A leucine in a loop of the target, a DUF4440 domain-containing protein from Lactobacillaceae, is touched by all three helices of the 64-residue minibinder studied here. Every structure and change in binding described below is a computational prediction, not an observation.

Target sequence: MTEQSNEALTNKIISLEKGALDKWFKGDTSGYLDIWSQNNFSYFDGVVEKRVDTYQEIKKMVLANVEGKLFADKYDMLYPRVQSGVDMAVLTYQLFAKTSLNDMRYNCIEVYQKEGSDWKVIQSTWSFIRPMDMEFGSKKAIV

Starting binder: MLTPEERKRKRAVRKIRRKVKRLVARQGIKLPPADDLDDDDLFREEANAVPFEVQVQIYAALRD

Backbone model:
């Protein structure tokens, strides 16, 4: 893989993710639904108890719970990095957004795999960035 | 002035915000007045003032 070839893939993967994020924060889940693999998808975030194992399950979840409900005027994709092989690419970045509910702060891992001429997300993981000044051991600990 | 789509979005946000306000109210946190902030900014500041573990519950409120 040449340096220019790797850079082109990096830009493509970042552009796909940004396209999905642009719609997501307007309450439109179709951006992510278009780039998630329909055949080989799984998902974690900080509030699911079990891995979401199928496209059908994640589609049902985001249409019921996120579509038309989550809004932000802007978001920041910080420190995007793509680590790639022949037919797979791992995108990592930090997401910050001032949303209609509160400030969202996530570490993100998106694993893309080539499906024919397209690149699709096969694993999406979102981890909360906890405040570094948070103290443990209080009576109001984890709820 | 609001379109049907904008009214639908406003209703959806209001419903979720009521759930968030109940979570925040249980914390007993009071914010000083913020004269230069609109209602959306004031709500966001209130939601951000709760402990992080409660902020996780705010994210979970989308599941209901």
């Amino acid at each position: 893989m040449t340096e220019q070839s790797n850079e082109a893939l990096t830009n493509k993967i970042i552009s796909l993710e940004k396209g999905a994020l642009d719609k997501w924060f307007k309450g439109d889940t179709s951006g992510y639904l278009d780039i998630w693999s329909q055949n080989n998808f799984s998902y974690f975030d900080g509030v699911v108890e079990k891995r979401v194992d199928t496209y059908q399950e994640i589609k049902k979840m985001v249409l019921a719970n996120v579509e038309g409900k989550l809004f932000a005027d802007k978001y920041d994709m910080l420190y995007p990095r793509v680590q790639s092989g022949v037919d797979m690419a791992v995108l990592t970045y930090q997401l910050f957004a001032k949303t209609s509910l509160n400030d969202m702060r996530y570490n993100c891992i998106e694993v893309y795999q080539k499906e024919g001429s397209d690149w699709k997300v096969i694993q999406s993981t979102w981890s909360f960035i906890r405040p570094m000044d948070m103290e443990f051991g209080s009576k109001k600990a984890i709820v | 002035m609001l379109t049907p789509e904008e009214r639908k979005r406003k209703r959806a946000v209001r419903k979720i915000r009521r759930k968030v306000k109940r979570l925040v109210a249980r914390q007993g946190i009071k914010l000083p007045p913020a004269d230069d902030l609109d209602d959306d900014d004031l709500f966001r500041e209130e939601a951000n003032a709760v402990p992080f573990e409660v902020q996780v519950q705010i994210y979970a409120a989308l599941r209901d």

That leucine, L101, initially meets binder residues I16, F43 and L62. Each variant is compared with the baseline, the best design so far, and every substitution is in the binder.

R17V replaces a helix 1 arginine that hydrogen-bonds to the backbone of target S100. For this binder, it is predicted to hinder binding. No reliable pose emerges, although valine's inability to donate that bond is a plausible cause.

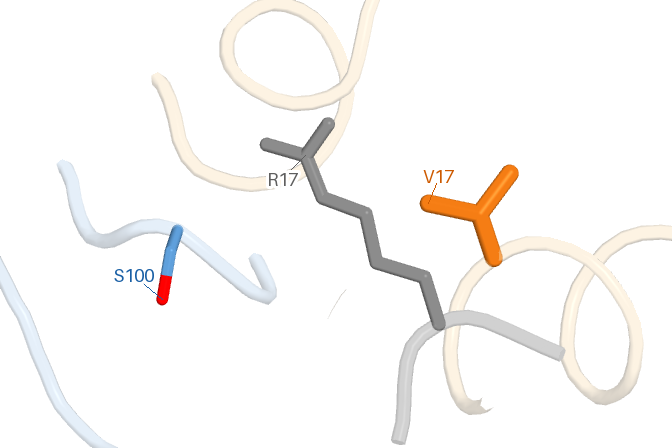
R17V overlaid on the earlier pose near target S100, with the old side chain gray, the new one orange and target residues blue. The close-ups each come from a single predicted structure, whose polar contacts are dashed; the discussion ignores those that don't recur across predictions.

E53F changes a helix 3 glutamate with no stable target contact. It likely disfavors complex formation. The variant's placement is uncertain, and no lost contact explains the result.

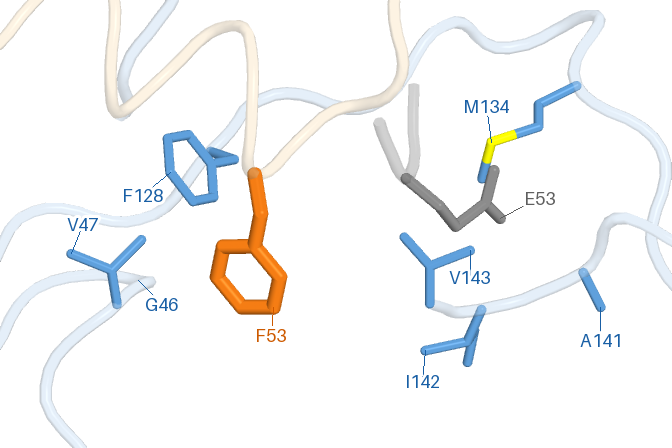
E53F overlaid on the earlier pose near target V47, F128 and M134.

F43T+N48Q alters helix 2, where F43 rests on target L101 and N48 contacts target N102 and hydrogen-bonds to D103, including its backbone. With this pair, computed binding comes out weaker than for the baseline. The complex is not modelled with confidence; either reduced nonpolar surface or an overlong amide could be responsible.

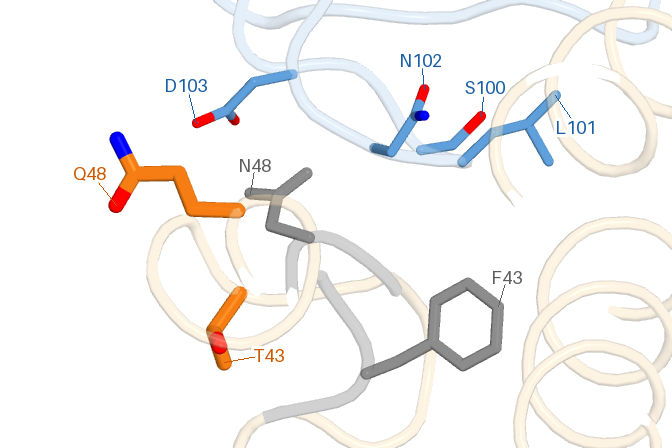
F43T+N48Q overlaid on the earlier pose near target L101, N102 and D103.

Y59E replaces a helix 3 tyrosine that bonds to the backbone of target D103 and lies against M104, Y106 and F128. The variant probably binds worse, according to the model. Its pose is unresolved, but a carboxylate would seem ill suited to such nonpolar neighbors.

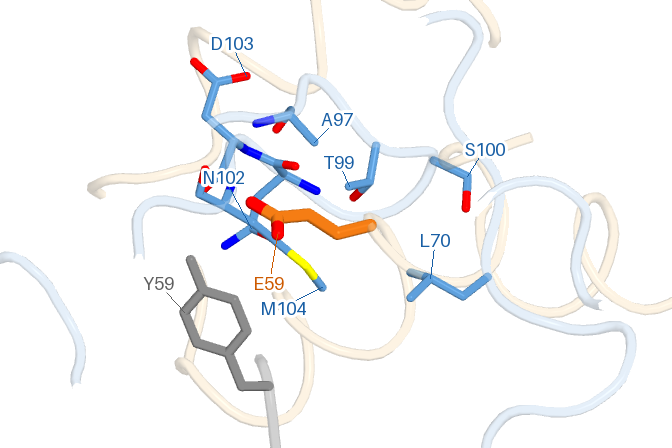
Y59E overlaid on the earlier pose near target D103 and M104.

R63F exchanges a helix 3 arginine that forms a salt bridge with target D45. For this binder, it is predicted to help binding greatly. The phenylalanine settles against target V47, M61, N65 and V66, while binder R44 gains a salt bridge to target D103. Covering this largely nonpolar patch apparently outweighs the lost ion pair. R63F enters the baseline.

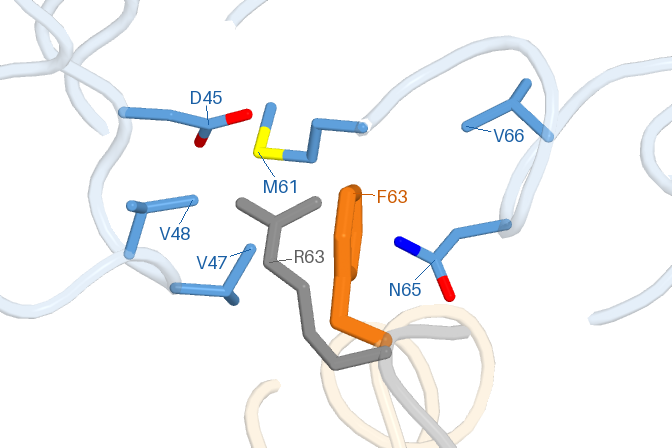
R63F with target D45, V47, M61, N65 and V66.

A47F+D64S changes a helix 2 alanine that grazes target L101 and N102, and the terminal aspartate, which has no consistent contact. The pair is predicted to favor complex formation. F47 packs against both loop residues, S64 makes a backbone hydrogen bond with target N65, and binder V20 now reaches L101. Fuller burial of the leucine may contribute, but neither substitution is tested alone. Both are carried forward.

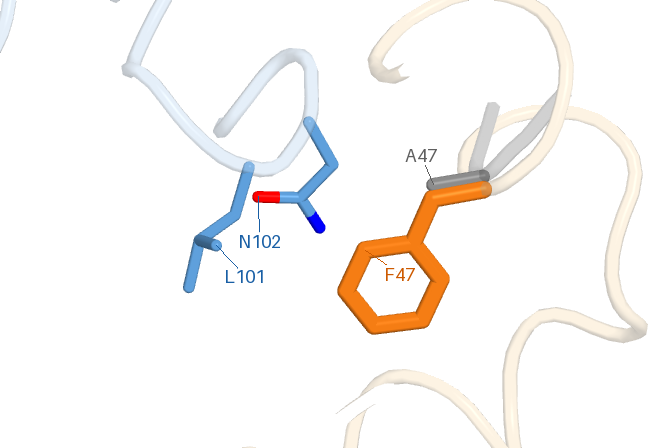
A47F with target L101 and N102.

E53P replaces the helix 3 glutamate, which now brushes target M134 and K140. With it, modelled binding comes out about equal to the baseline, which is retained. Proline makes no lasting contact, suggesting that the glutamate contributes little.

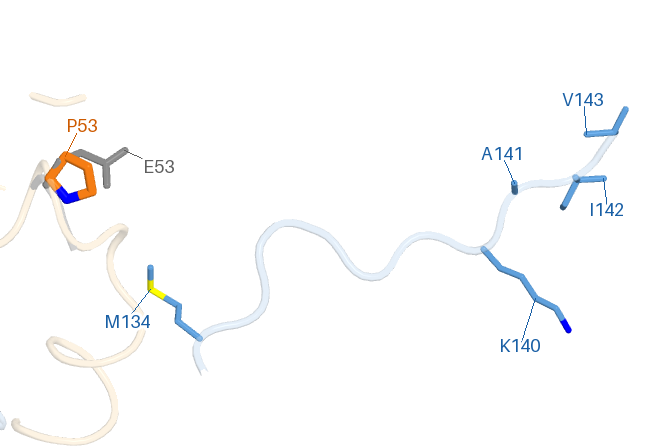
E53P with target M134 and K140.

V20A+D39F shortens a helix 1 valine resting on target L101 and replaces a loop aspartate with no regular partner. The variant probably binds worse, by prediction. A20 scarcely reaches L101 and F39 finds no partner either. Thinner packing around the leucine is a reasonable explanation, though the two effects cannot be separated.

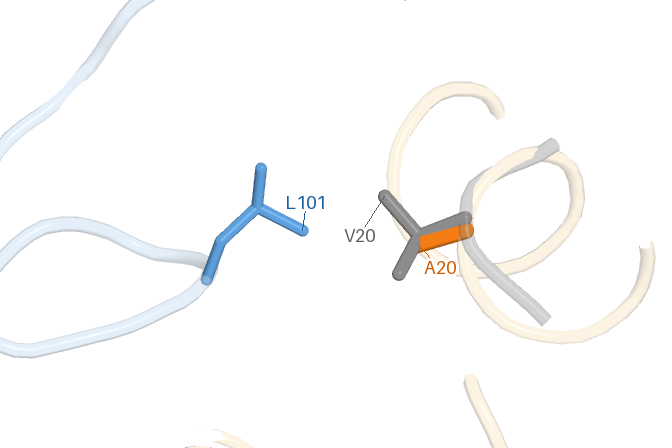
V20A with target L101.

F43L+Q55E changes the phenylalanine against target L101 and a helix 3 glutamine hydrogen-bonded to target N102. For this binder, the pair is predicted to hinder binding severely. No dependable pose is obtained. Leucine offers less surface than the ring, and glutamate lacks the amide's donor group, so either could be at fault.

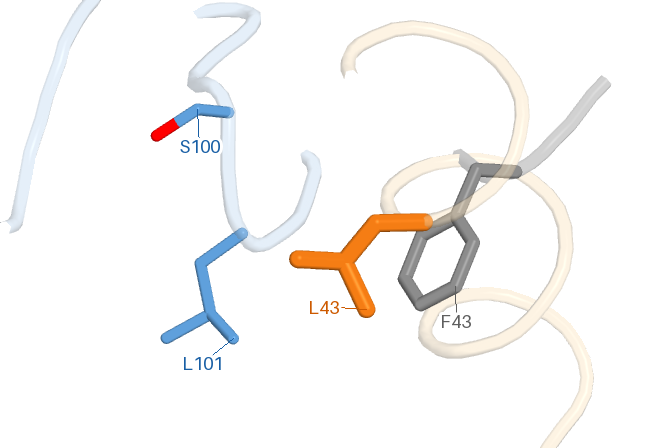
F43L with target S100 and L101.

T3S alters a loop threonine near the binder's N-terminus that has no persistent target contact. It likely leaves complex formation unaffected in the model, and the baseline stands. Serine also stays off the target, as expected for a conservative change so far from the site.

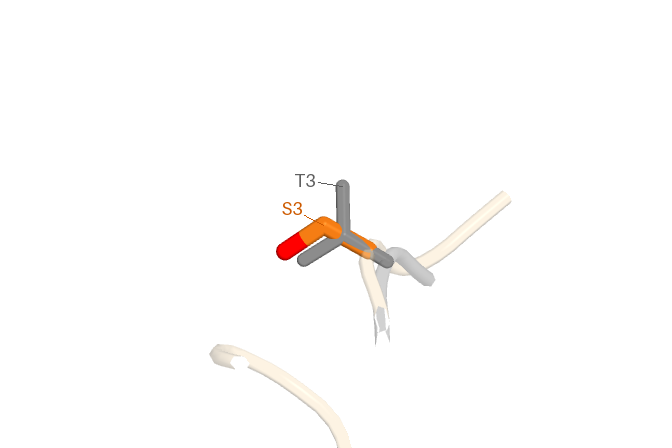
T3S, with no target residue close enough to be drawn.

F47M+N48Y replaces adjacent helix 2 residues, one covering target L101 and N102, the other hydrogen-bonded to target D103. With these substitutions, predicted binding comes out far weaker than for the baseline. The pose is again uncertain. Both variants that replace N48 fare poorly, consistent with a need for its compact amide, but each carries a second change.

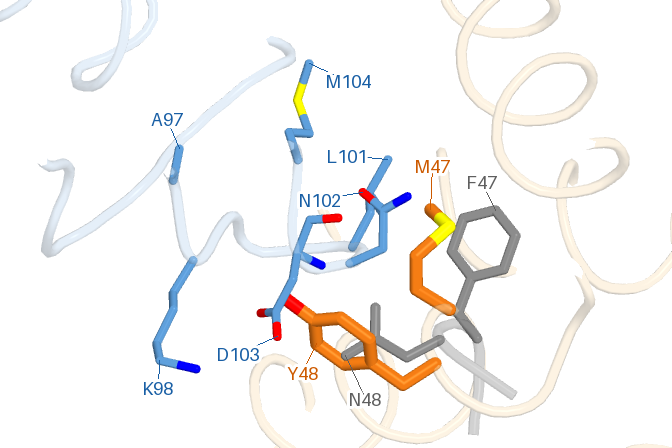
F47M+N48Y overlaid on the earlier pose near target L101, N102 and D103.

V13A+Y59L trims a helix 1 valine lying on target F71 and S100, and replaces the tyrosine that now bonds to target N102 and packs against M104. The variant probably binds worse, as modelled. A13 keeps only a glancing contact with S100, and L59 touches target F128 instead of the tyrosine's partners. Losses at either position could account for the decline.

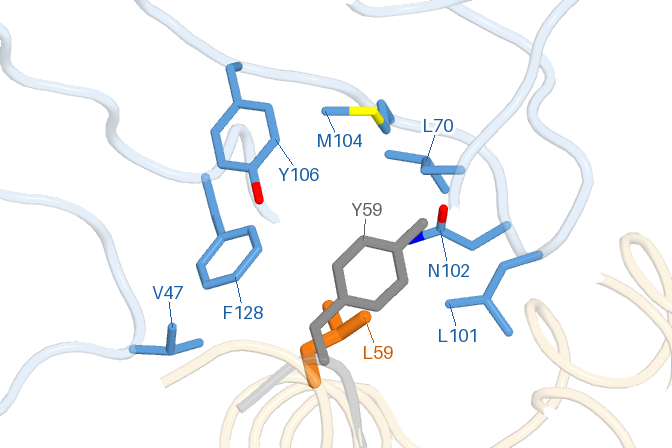
Y59L with target N102, M104 and F128.

L42E puts a charge at a helix 2 position with no sustained target contact. For this binder, it is predicted to be binding-neutral, so the baseline is unchanged. The glutamate likewise engages nothing on the target, which presumably explains the tolerance.

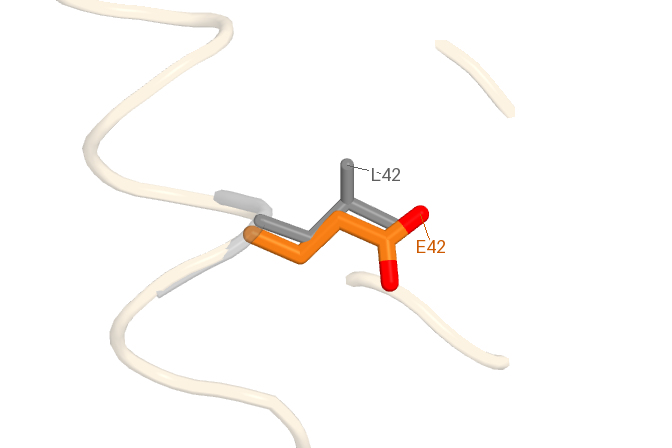
L42E, with no target residue close enough to be drawn.

R17Q+F43Y changes the arginine bonded to the backbone of target S100 and the phenylalanine against target L101. The pair is predicted to disfavor complex formation strongly. Both new residues preserve those contacts, yet binder V20 and F47 lose their hold on L101, suggesting that the packing around it is disturbed.

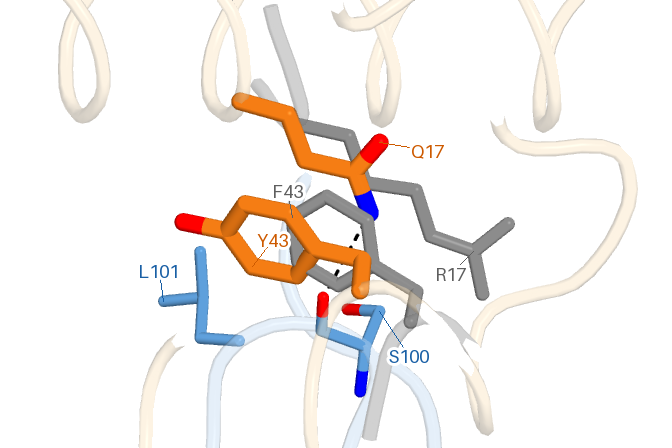
R17Q+F43Y with target S100 and L101.

F43Y alone adds a hydroxyl to the ring that meets target L101. With it, computed binding comes out weaker than for the baseline. Tyrosine still touches the leucine, but binder V20 no longer does, and binder N48 loses its packing against target N102. The hydroxyl may fit poorly in this nonpolar cluster. The larger decline of the double variant implies that R17Q adds its own cost, despite keeping the hydrogen bond.

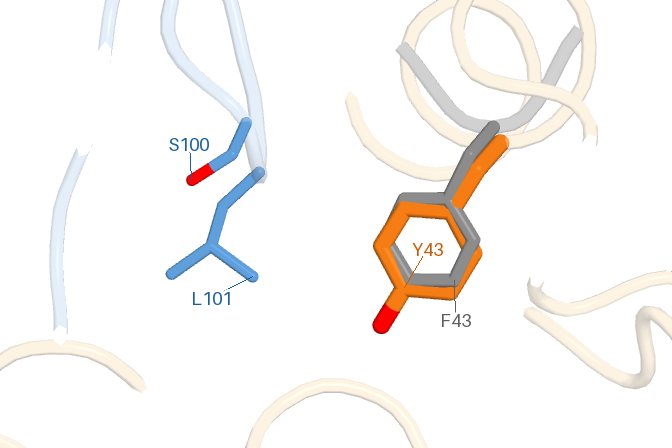
F43Y with target S100 and L101.

F63Q replaces the helix 3 ring, which in the baseline lies against target V66, L70 and L101. The variant probably binds far worse, according to the prediction. Glutamine contacts and hydrogen-bonds to target N65 but gives up all three nonpolar partners. As with arginine here, a polar interaction appears to be a poor substitute for hydrophobic packing.

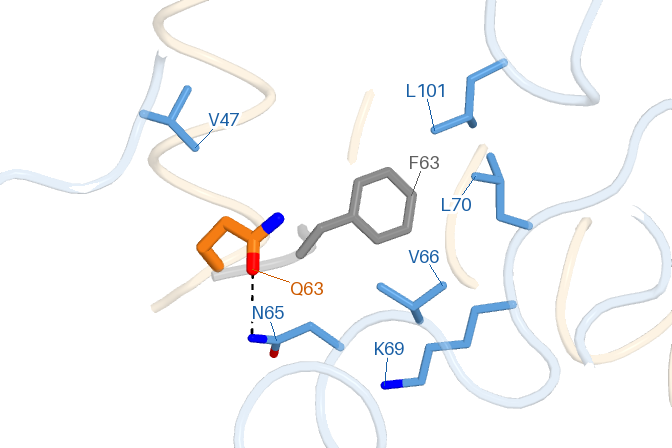
F63Q with target N65, V66, L70 and L101.

The best design overall is A47F+R63F+D64S, which is predicted to bind far better than the starting binder and has a confidently modelled interface.

Final binder: MLTPEERKRKRAVRKIRRKVKRLVARQGIKLPPADDLDDDDLFREEFNAVPFEVQVQIYAALFS

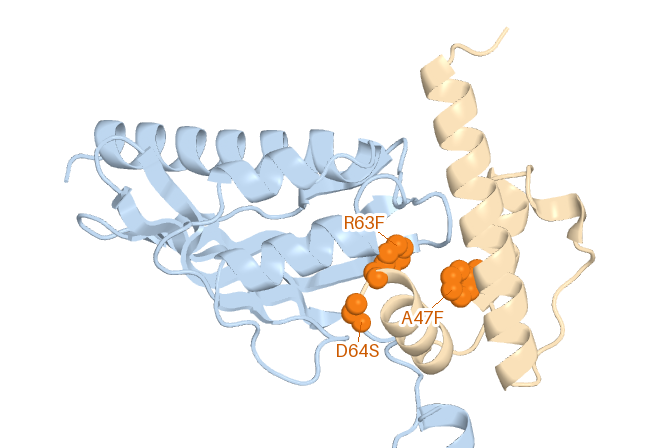
The final complex, with the target pale blue, the binder pale orange and the side chains that differ from the start as orange spheres.

The predictions favor a binder that surrounds target L101 with nonpolar side chains, here I16, V20, F43, F47 and F63. The clearest preference is at binder position 63, where phenylalanine also covers target V66 and L70 and far outperforms arginine and glutamine. Phenylalanine is likewise preferred to tyrosine at 43, while the support for F47, V20 and S64 comes only from paired substitutions. Binder V13 and F52 extend the packing to target F71 and F128, respectively.

Around this core, the model favors polar groups matched to the target loop: arginine at binder position 17 for the S100 backbone, tyrosine at 59 for N102 and M104, and, less certainly, asparagine at 48 for D103 and glutamine at 55 for N102. Binder positions 3, 42 and 53 tolerate serine, glutamate and proline, respectively, without predicted gain. The changes to avoid, on these predictions, are smaller or more polar side chains around target L101, glutamate at binder position 59 and phenylalanine at 53.